# Reading an antibody interface on a Vibrio divalent cation tolerance protein

The target is a divalent cation tolerance protein from Vibrio, possibly just one domain of it.

Target sequence: MNAPFCMVLTTTNNPQTTKRLIDAILIQKLAACVQCSSIDSHYLWQGKVCNDKETLLVIKTTDASYAALERLIIDLHDYETPQVIKVPFSEGAFAYLQWINQTTQTDSES

The site spans helical stretches around R20 to Q28 and A67 to L76, and the loop beginning at H77. It combines nonpolar side chains, such as L72 and L76, with charged ones, such as R71 and D75.

The binder is an antibody Fv with a heavy chain (HC) and a light chain (LC), each numbered sequentially. Residues without a chain label belong to the target.

Starting design: VH: EVQLQQSGAELVKPGSSVKISCKTSGDSFTLYFMNWVKQSHGKSLEWIGNILAKYDHTRYNQKFKGKATLTVDKSSSTAYIQLNSLTSEDSAVYYCARPPSLYSKDPDDGFAYWGQGTTLTVSS VL: DIVMTQSPASLSASVGDTVTITCRASEFYSNDLTWYQQKQGGSPQLLVYAVSKLADAVPSRFSGSGSGTQFSLKINRLQPEDFGTYYCQHRYGYLLAFGGGTKLEIK

Structure prediction before any mutation:
């Protein structure tokens, strides 16, 4: 209710972009955690059904960090139209939620 | 204070290339995007692209792909734009510009810092 | 591509007047709209960012507003030093687009 949290989803197709995004996200304290999973993507592009292997990034953060995180992902991605999706959540183990809040605090809050 | 100092005016012949520099002082060079902007005769502004020095990561306006190449030299805190195959349509003032800081929870995407501009004249 | 339509293209007004400049985006992407002022012979200068936030040292007689695809810059109690050209800028993904500019001439 009061400390809104979210997962942010994005995908990459190469390790250089994956590393760049993870490094930048964590260095900027825009997320507490970035989890990676190998996926098969099926999608429509230019009128065709496409299938590619990608890496899914699941990013744990706060609503307050989302706007800056979205901007960073768009700017540092190499896709023309990257997936950047916010999935809100309101509940989790208390210590975990507190860790997300503490880890995403920045100089702008001082 | 952050300052962006650009190289001086250029007078060049059609078909040649030119490299314009933008040196940063007063701030970390590697942690923000440096943007390049063209101001043509008649006062229009066009975004050319940007570069983030930490990752050597570039983005271009499609109009300028093949025309412009953005690079950096981290050791001298200098960004460069190289313009190739020059024509009279490339005659303009070129600016470097950037936002004030890294990504924050209250994003500020406005270009708070601008170089003084570099006038490029391509004479026939 | 996103198109930023800025109006009017030129504007004449008297000292003390209130003027409004508008900027329309062809599509909505965000409320990431910025205004710049460029005086003759100088570089563009940041006035307003994030639609309505004034940059440092900008007088409070400047204000920005708008949302969606329609944005405005308002200048109250126009001063002689306010002449010049005003540009809006909008972000579309990683791409930036500028409006065509509004030349403000003081009578």
């Amino acid at each position: 209710m009061n400390a809104p949290f979210c997962m942010v989803l994005t995908t990459t197709n190469n390790p250089q972009t994956t590393k760049r995004l993870i490094d930048a996200i964590l260095i900027q304290k825009l997320a507490a955690c970035v989890q990676c999973s190998s996926i098969d993507s099926h999608y429509l592009w230019q009128g065709k059904v496409c299938n590619d292997k990608e890496t899914l990034l699941v990013i744990k953060t706060t609503d307050a960090s989302y706007a800056a995180l979205e901007r960073l992902i768009i700017d540092l991605h190499d896709y023309e139209t990257p997936q950047v999706i916010k999935v809100p959540f309101s509940e989790g183990a208390f210590a975990y939620l507190q860790w997300i809040n503490q880890t995403t605090q920045t100089d702008s809050e001082s | 204070e952050v300052q962006l100092q650009q190289s001086g005016a250029e007078l060049v012949k059609p078909g040649s290339s030119v490299k314009i520099s933008c040196k940063t002082s007063g701030d970390s060079f590697t942690l923000y995007f440096m943007n390049w902007v063209k101001q043509s005769h008649g006062k229009s502004l066009e975004w050319i692209g940007n570069i983030l020095a930490k990752y050597d990561h570039t983005r271009y306006n499609q109009k300028f792909k093949g025309k412009a190449t953005l690079t950096v030299d981290k050791s001298s805190s200098t960004a460069y734009i190289q313009l190739n195959s020059l024509t009279s349509e490339d005659s303009a003032v070129y600016y470097c510009a950037r936002p004030p800081s890294l990504y924050s929870k209250d994003p500020d995407d406005g270009f708070a810092y601008w170089g003084q501009g570099t006038t490029l004249t391509v004479s026939s | 591509d996103i198109v930023m339509t800025q109006s009017p293209a030129s504007l004449s007004a008297s000292v003390g007047d209130t003027v409004t400049i508008t900027c329309r985006a062809s599509e909505f992407y965000s409320n990431d709209l910025t205004w710049y002022q460029q005086k003759q012979g100088g570089s563009p200068q940041l006035l307003v960012y994030a639609v309505s936030k004034l940059a440092d040292a900008v007088p409070s007689r400047f204000s920005g507003s708008g949302s969606g695809t329609q944005f405005s810059l308002k200048i109250n109690r126009l001063q002689p030093e306010d002449f010049g050209t005003y540009y809006c800028q909008h972000r579309y993904g990683y791409l930036l687009a500028f409006g065509g500019g509004t030349k403000l001439e003081i009578k």

At the outset, HC F33, HC L52, HC Y55 and HC H57 surround L76, while HC D109 and LC D32 form salt bridges with R71. Each round mutates the incumbent, the best design so far, and is judged against it. Nothing here was assayed: all structures and effects on binding are a model's predictions.

## Round 1: HC Y103L

What happens when a tyrosine in CDR-H3 becomes leucine? The mutant is expected to be a stronger binder and becomes the incumbent.

The tyrosine lies against target R71, L72 and D75, hydrogen bonding to D75. Leucine instead rests on Q28 and bonds to it through its own backbone. Nearby, HC K105 gains hydrogen bonds to S65 and the K29 backbone, and the HC P107 backbone bonds to R71. The smaller side chain seems to let the loop settle differently.

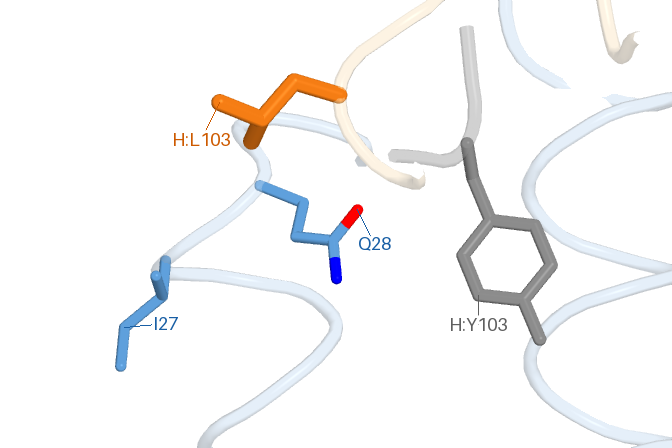
HC Y103L beside target I27 and Q28, with the old side chain gray, the new one orange and target residues blue. Throughout, dashed lines are the polar contacts of just the one model drawn; the text follows the consensus of the predictions, so the two can differ.

## Round 2: HC S104G

How does the neighboring serine fare as glycine? The mutation is computed to be unfavorable and is dropped.

Serine only grazes target A68, and glycine only grazes L30, A68 and L72. HC H57 gains a hydrogen bond to the L76 backbone, but HC Y55 and HC K105 lose theirs to the backbones of A24 and K29. Glycine's flexibility may shift contacts well beyond its own position.

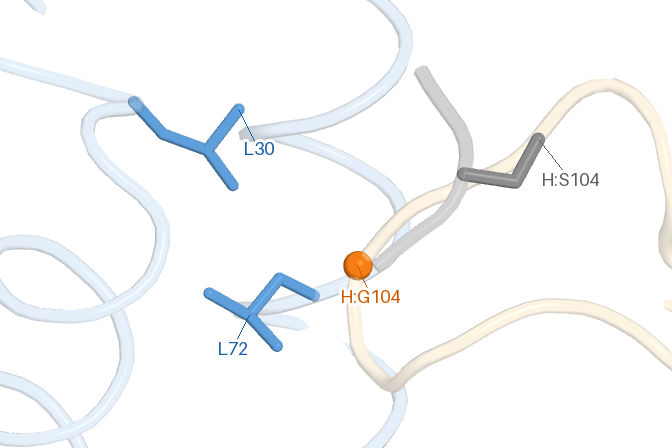
HC S104G with target L30 and L72.

## Round 3: HC unchanged, LC N31D

What does a new negative charge in CDR-L1 do? It is predicted to be severely damaging, so the incumbent stays.

The asparagine has no steady contact with the target, yet the aspartate variant cannot be placed reliably. The contacts offer no explanation.

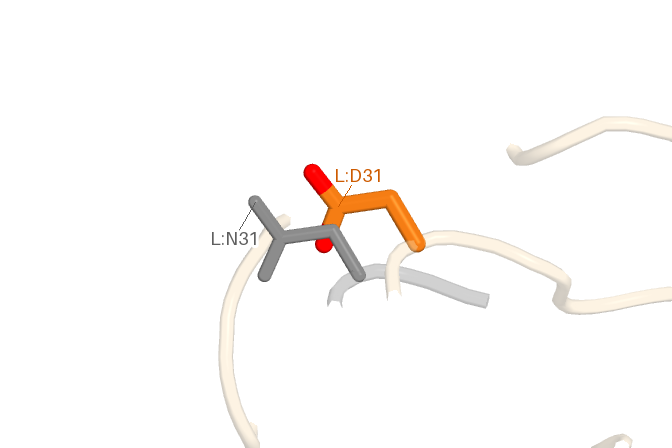
LC N31D, with no target residue close enough to draw.

## Round 4: HC S28D

And an aspartate in CDR-H1? This design is expected to be a weaker binder and is set aside.

Neither side chain touches the target consistently. HC K105 loses its hydrogen bond to the K29 backbone, but any link to this mutation is unclear.

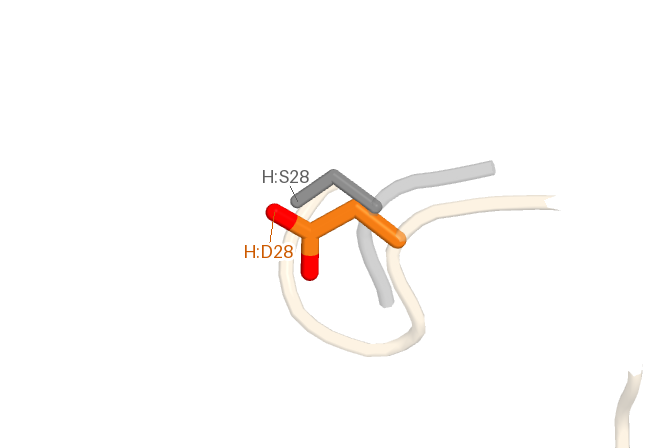
HC S28D, with no target residue within drawing range.

## Round 5: HC L52F, HC D106E and HC D109L

What follows from enlarging two side chains and making a third nonpolar? The combination is computed to be highly unfavorable and is discarded.

No dependable pose emerges. In the incumbent, HC L52 sits on target L76, HC D106 has no steady contact, and HC D109 forms a salt bridge with R71. Leucine cannot supply that charge, and phenylalanine might crowd L76, but the effects cannot be separated.

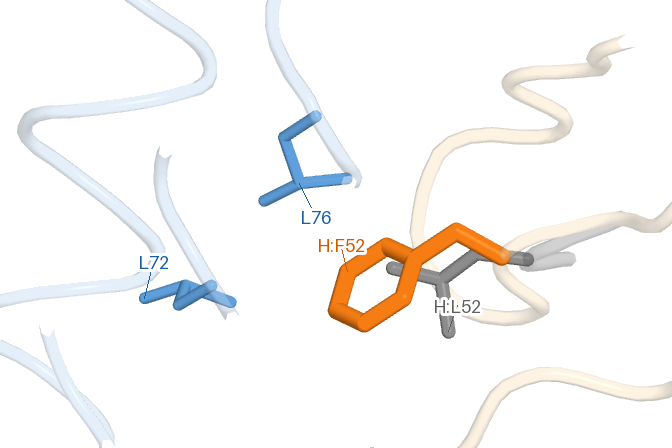
HC L52F with target L72 and L76.

## Round 6: HC S104G, HC D108Y and LC N31D

How do two earlier mutations behave alongside an aspartate-to-tyrosine swap? Together they are predicted to be advantageous, and all three enter the incumbent.

The contacts hardly explain it. HC G104 brushes target Q28, L30 and A68, HC Y108 skims R71 as the aspartate did, and LC D31 makes no steady contact. The bond from HC K105 to K29 disappears here too, so its loss need not be harmful.

Removing one negative charge might offset adding another, but HC D108Y is never tested alone and cannot take the credit. Mutations that fare poorly on their own can belong to a favorable combination.

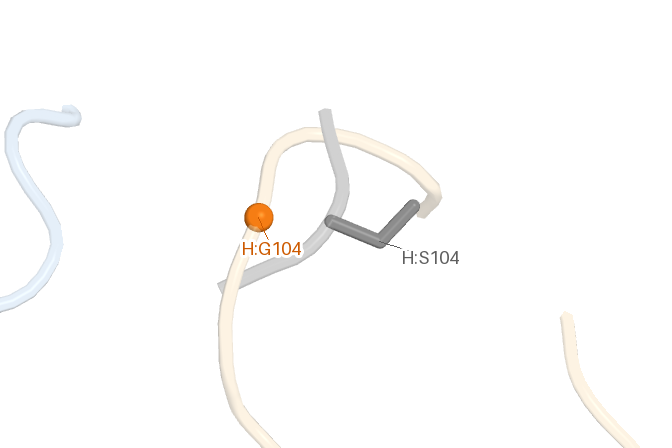
HC S104G, with no target residue near enough to appear.

## Round 7: HC F33D

Can aspartate stand in for a CDR-H1 phenylalanine? The result is expected to be a much weaker binder, and the phenylalanine stays.

Its ring lies against target D75 and L76, whereas the mutant has no convincing pose. Aspartate would remove the nonpolar cover from L76 and bring a negative charge toward D75, both plausible costs.

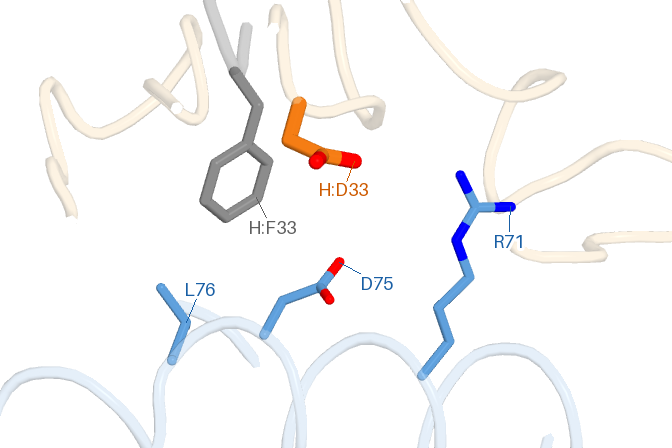
HC F33D with target R71, D75 and L76.

## Round 8: HC L102Y

What about a larger, aromatic residue in CDR-H3? It is predicted to be tolerated, with about the same result, and the incumbent remains.

Leucine just reaches target Q28, while tyrosine settles against it. Added contact does not necessarily bring a predicted gain.

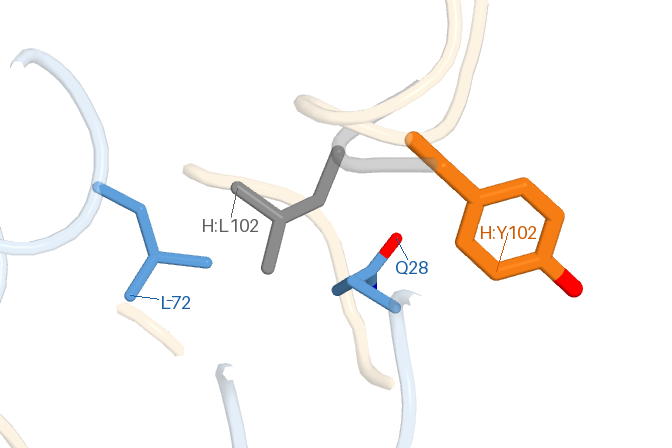
HC L102Y with target Q28 and L72.

## Round 9: LC D32T

What if a CDR-L1 aspartate becomes neutral threonine? This is computed to be strongly unfavorable and goes no further.

The variant yields no trustworthy pose. LC D32 now only grazes target R71, so direct contact explains little. Its charge may still complement the arginine from a distance, or it may help shape its own loop.

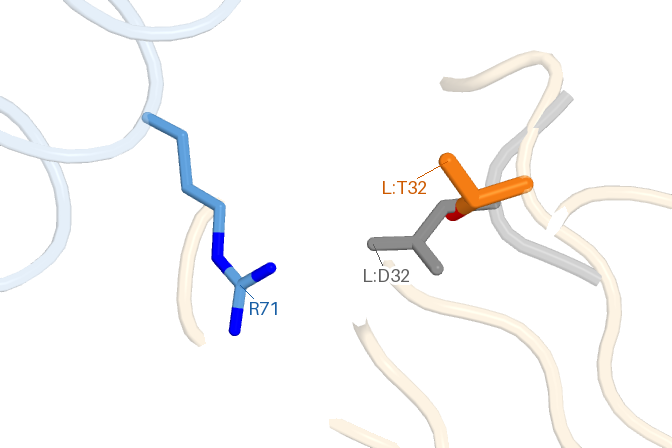
LC D32T, overlaid on the earlier design's pose, with target R71.

## Round 10: HC L52H

How does histidine compare with leucine in CDR-H2? The swap is computed to be roughly neutral and is not adopted.

Both side chains rest on target L76. HC H57 gains contact with D78 while losing its hydrogen bond to the D75 backbone. Position HC 52 apparently accepts some polarity while still covering L76.

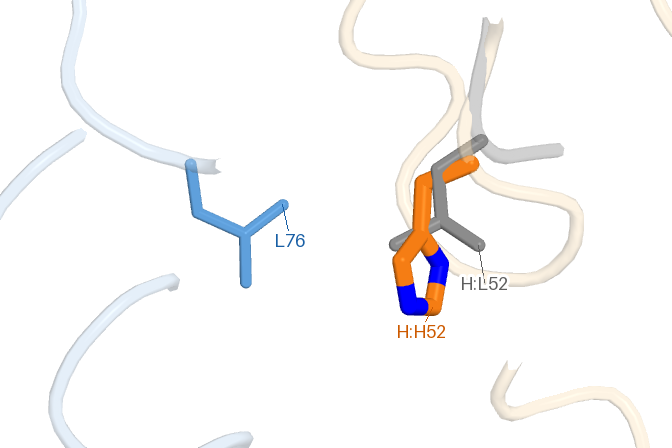
HC L52H with target L76.

## Round 11: HC H57N, HC L103A and LC D32E

Where do two smaller side chains and a longer acid lead? They are predicted to be very damaging, leaving the incumbent in place.

In the incumbent, HC H57 lies against target R20 and L76, hydrogen bonding to R20 and the backbones of D75, L76 and H77. HC L103 rests on Q28 and bonds to it through its backbone, and LC D32 skims R71. With no reliable pose for the mutant, this round cannot single out a cause.

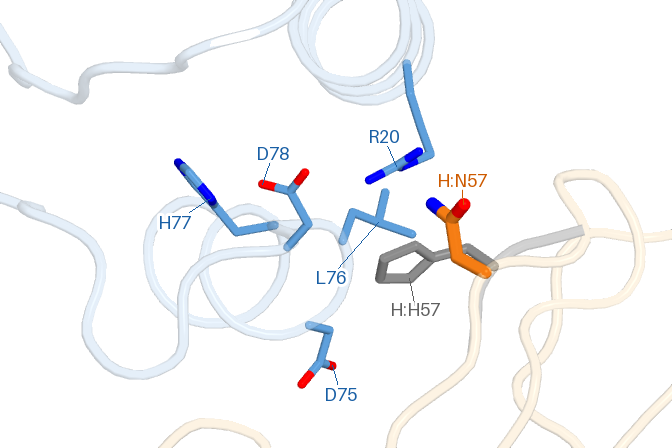
HC H57N, overlaid on the earlier design's pose, with target R20 and D75 through D78.

## Round 12: HC K54D, HC R59Y and HC D109E

What comes of reversing one charge, removing another and lengthening a third side chain? A far weaker binder is expected, and none of these mutations is kept.

Again the pose is uncertain. HC K54 lightly touches target D23 and I27, so aspartate there could repel D23. HC R59 hydrogen bonds to the backbones of I74, H77 and Y79, a spread that tyrosine's hydroxyl is unlikely to match. Glutamate keeps the charge of HC D109 but might misplace its salt bridge with R71. Any of these could contribute.

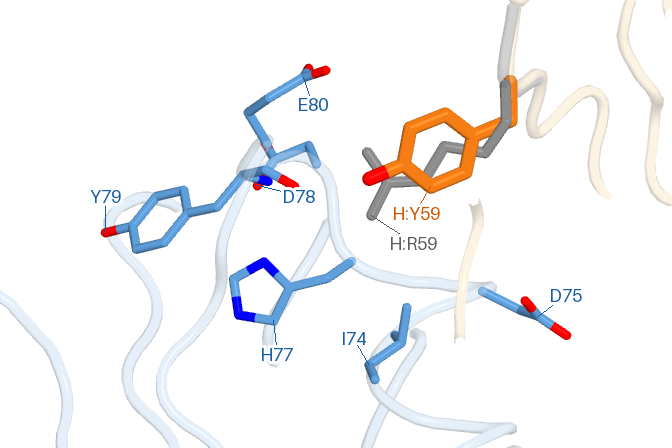
HC R59Y, overlaid on the earlier design's pose, with target I74 through E80.

## Round 13: HC H57N

What does the histidine-to-asparagine mutation do by itself? It is computed to be deeply unfavorable, and histidine is retained.

Even this lone change leaves no credible pose, so it could account for round 11. Asparagine can hydrogen bond, but it probably lacks the reach and ring surface to span target R20, L76 and the neighboring backbone.

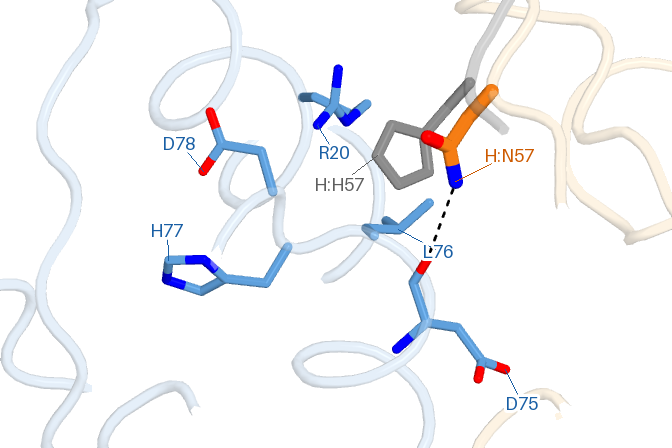
HC H57N with target R20 and D75 through D78.

## Round 14: HC Y55W, HC H57S and LC D32R

How do a bigger ring, a small hydroxyl and a reversed charge combine? The set is predicted to be badly damaging and is rejected.

The mutant cannot be positioned with confidence. HC Y55 covers target R20, D23, A24 and L76 and hydrogen bonds to D23, a fit that tryptophan may disturb. Serine removes the HC H57 ring, and LC R32 would bring positive charge near R71. Their individual costs are unknown.

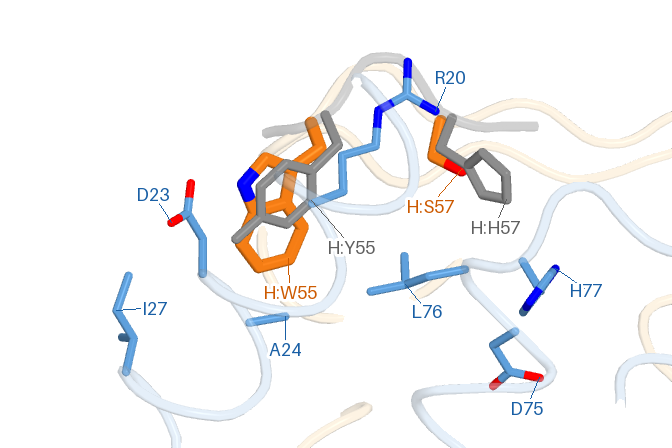
HC Y55W and HC H57S with target residues including R20, D23, A24 and L76.

## Round 15: HC L102P

What does proline do in CDR-H3? The mutant is expected to be a stronger binder and takes over as incumbent.

Leucine's glancing contact with target Q28 disappears, and proline makes no steady contact of its own. However, HC L103 now meets L76, while LC Y94 leaves I74. Since proline restricts the backbone, it may hold the loop in a shape that presents the neighboring leucine better. Together with round 8, this suggests that shape matters more than contact here.

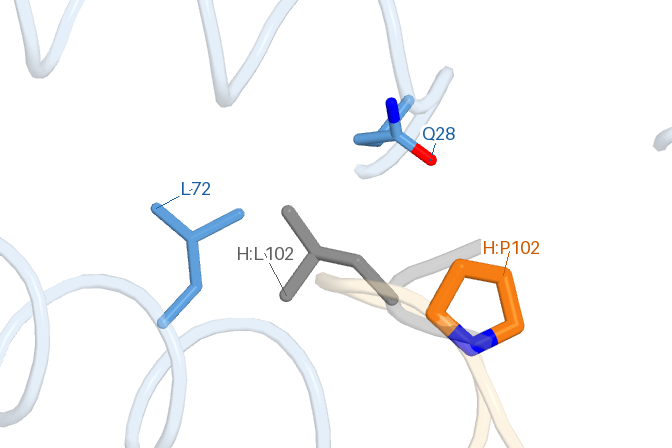
HC L102P with target Q28 and L72.

## Round 16: HC H57F

Can another ring replace the CDR-H2 histidine? Phenylalanine is computed to be sharply unfavorable, and the incumbent holds.

It still lies against target R20 and L76 but cannot make histidine's hydrogen bonds to R20 and the backbones of D75 and H77. HC K65 loses its salt bridge with E80, and LC Y94 its hydrogen bond to E80, although LC R91 gains a salt bridge with D75. Asparagine offers polarity and phenylalanine a ring, but this position seems to need both.

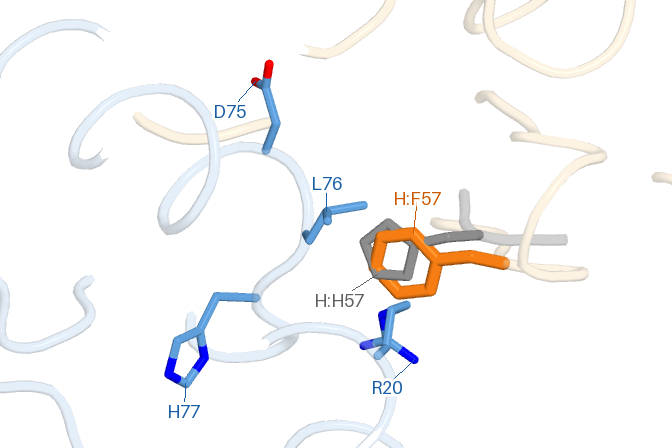
HC H57F with target R20, D75, L76 and H77.

## Round 17: HC Y55F, HC G104A and HC Y108M

What results from removing a hydroxyl, adding a methyl and exchanging tyrosine for methionine? This design is expected to be a much weaker binder and is not carried forward.

HC F55 keeps tyrosine's packing but loses the hydrogen bonds to target D23 and the A24 backbone. HC A104 presses on L72, which glycine only brushed, and position HC 108 shifts from grazing A67 to grazing R71. LC Y94 loses its bond to E80, while HC R59 gains one to the D75 backbone and the HC L103 backbone gains one to Q28. The missing hydroxyl is a plausible cause, though it is not isolated.

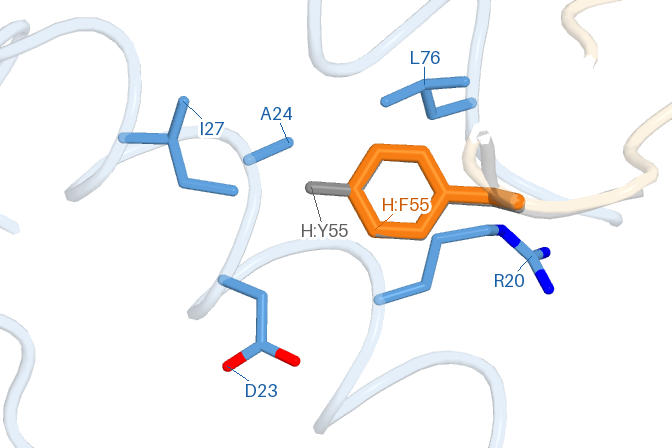
HC Y55F with target R20, D23, A24, I27 and L76.

## The resulting design

The best design is the incumbent from round 15, carrying HC L102P, HC Y103L, HC S104G, HC D108Y and LC N31D. Its interface is modelled with confidence, and it is expected to be a far stronger binder than the start.

Final design: VH: EVQLQQSGAELVKPGSSVKISCKTSGDSFTLYFMNWVKQSHGKSLEWIGNILAKYDHTRYNQKFKGKATLTVDKSSSTAYIQLNSLTSEDSAVYYCARPPSPLGKDPYDGFAYWGQGTTLTVSS VL: DIVMTQSPASLSASVGDTVTITCRASEFYSDDLTWYQQKQGGSPQLLVYAVSKLADAVPSRFSGSGSGTQFSLKINRLQPEDFGTYYCQHRYGYLLAFGGGTKLEIK

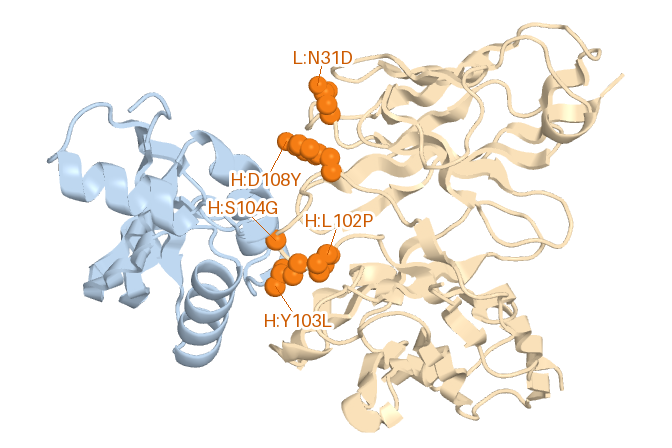
The final complex, with the target pale blue, the binder pale orange and side chains that differ from the start as orange spheres.

## What does this target want from a binder?

The predictions favor nonpolar cover around target L76, edged with hydrogen bonds. HC F33 supplies an aromatic face and HC L103 an aliphatic side chain against L72 and L76, perhaps positioned by HC P102. HC H57 combines packing with bonds to R20 and the target backbone, and has the clearest evidence for a specific chemistry.

They also favor keeping tyrosine at HC 55 for D23 and A24, and arginine at HC 59 for the backbone of I74, H77 and Y79, though both are tested only in combinations. At the margins, HC P107 rests on A67 and A68, LC R91 lies against R71 despite their like charges, and HC K65 and LC Y94 engage E80.

The predictions argue against aspartate at HC 33, asparagine or phenylalanine at HC 57, and threonine in place of the acidic LC D32. Positions with little target contact can still matter, so their mutations are best judged in the exact sequence that will carry them.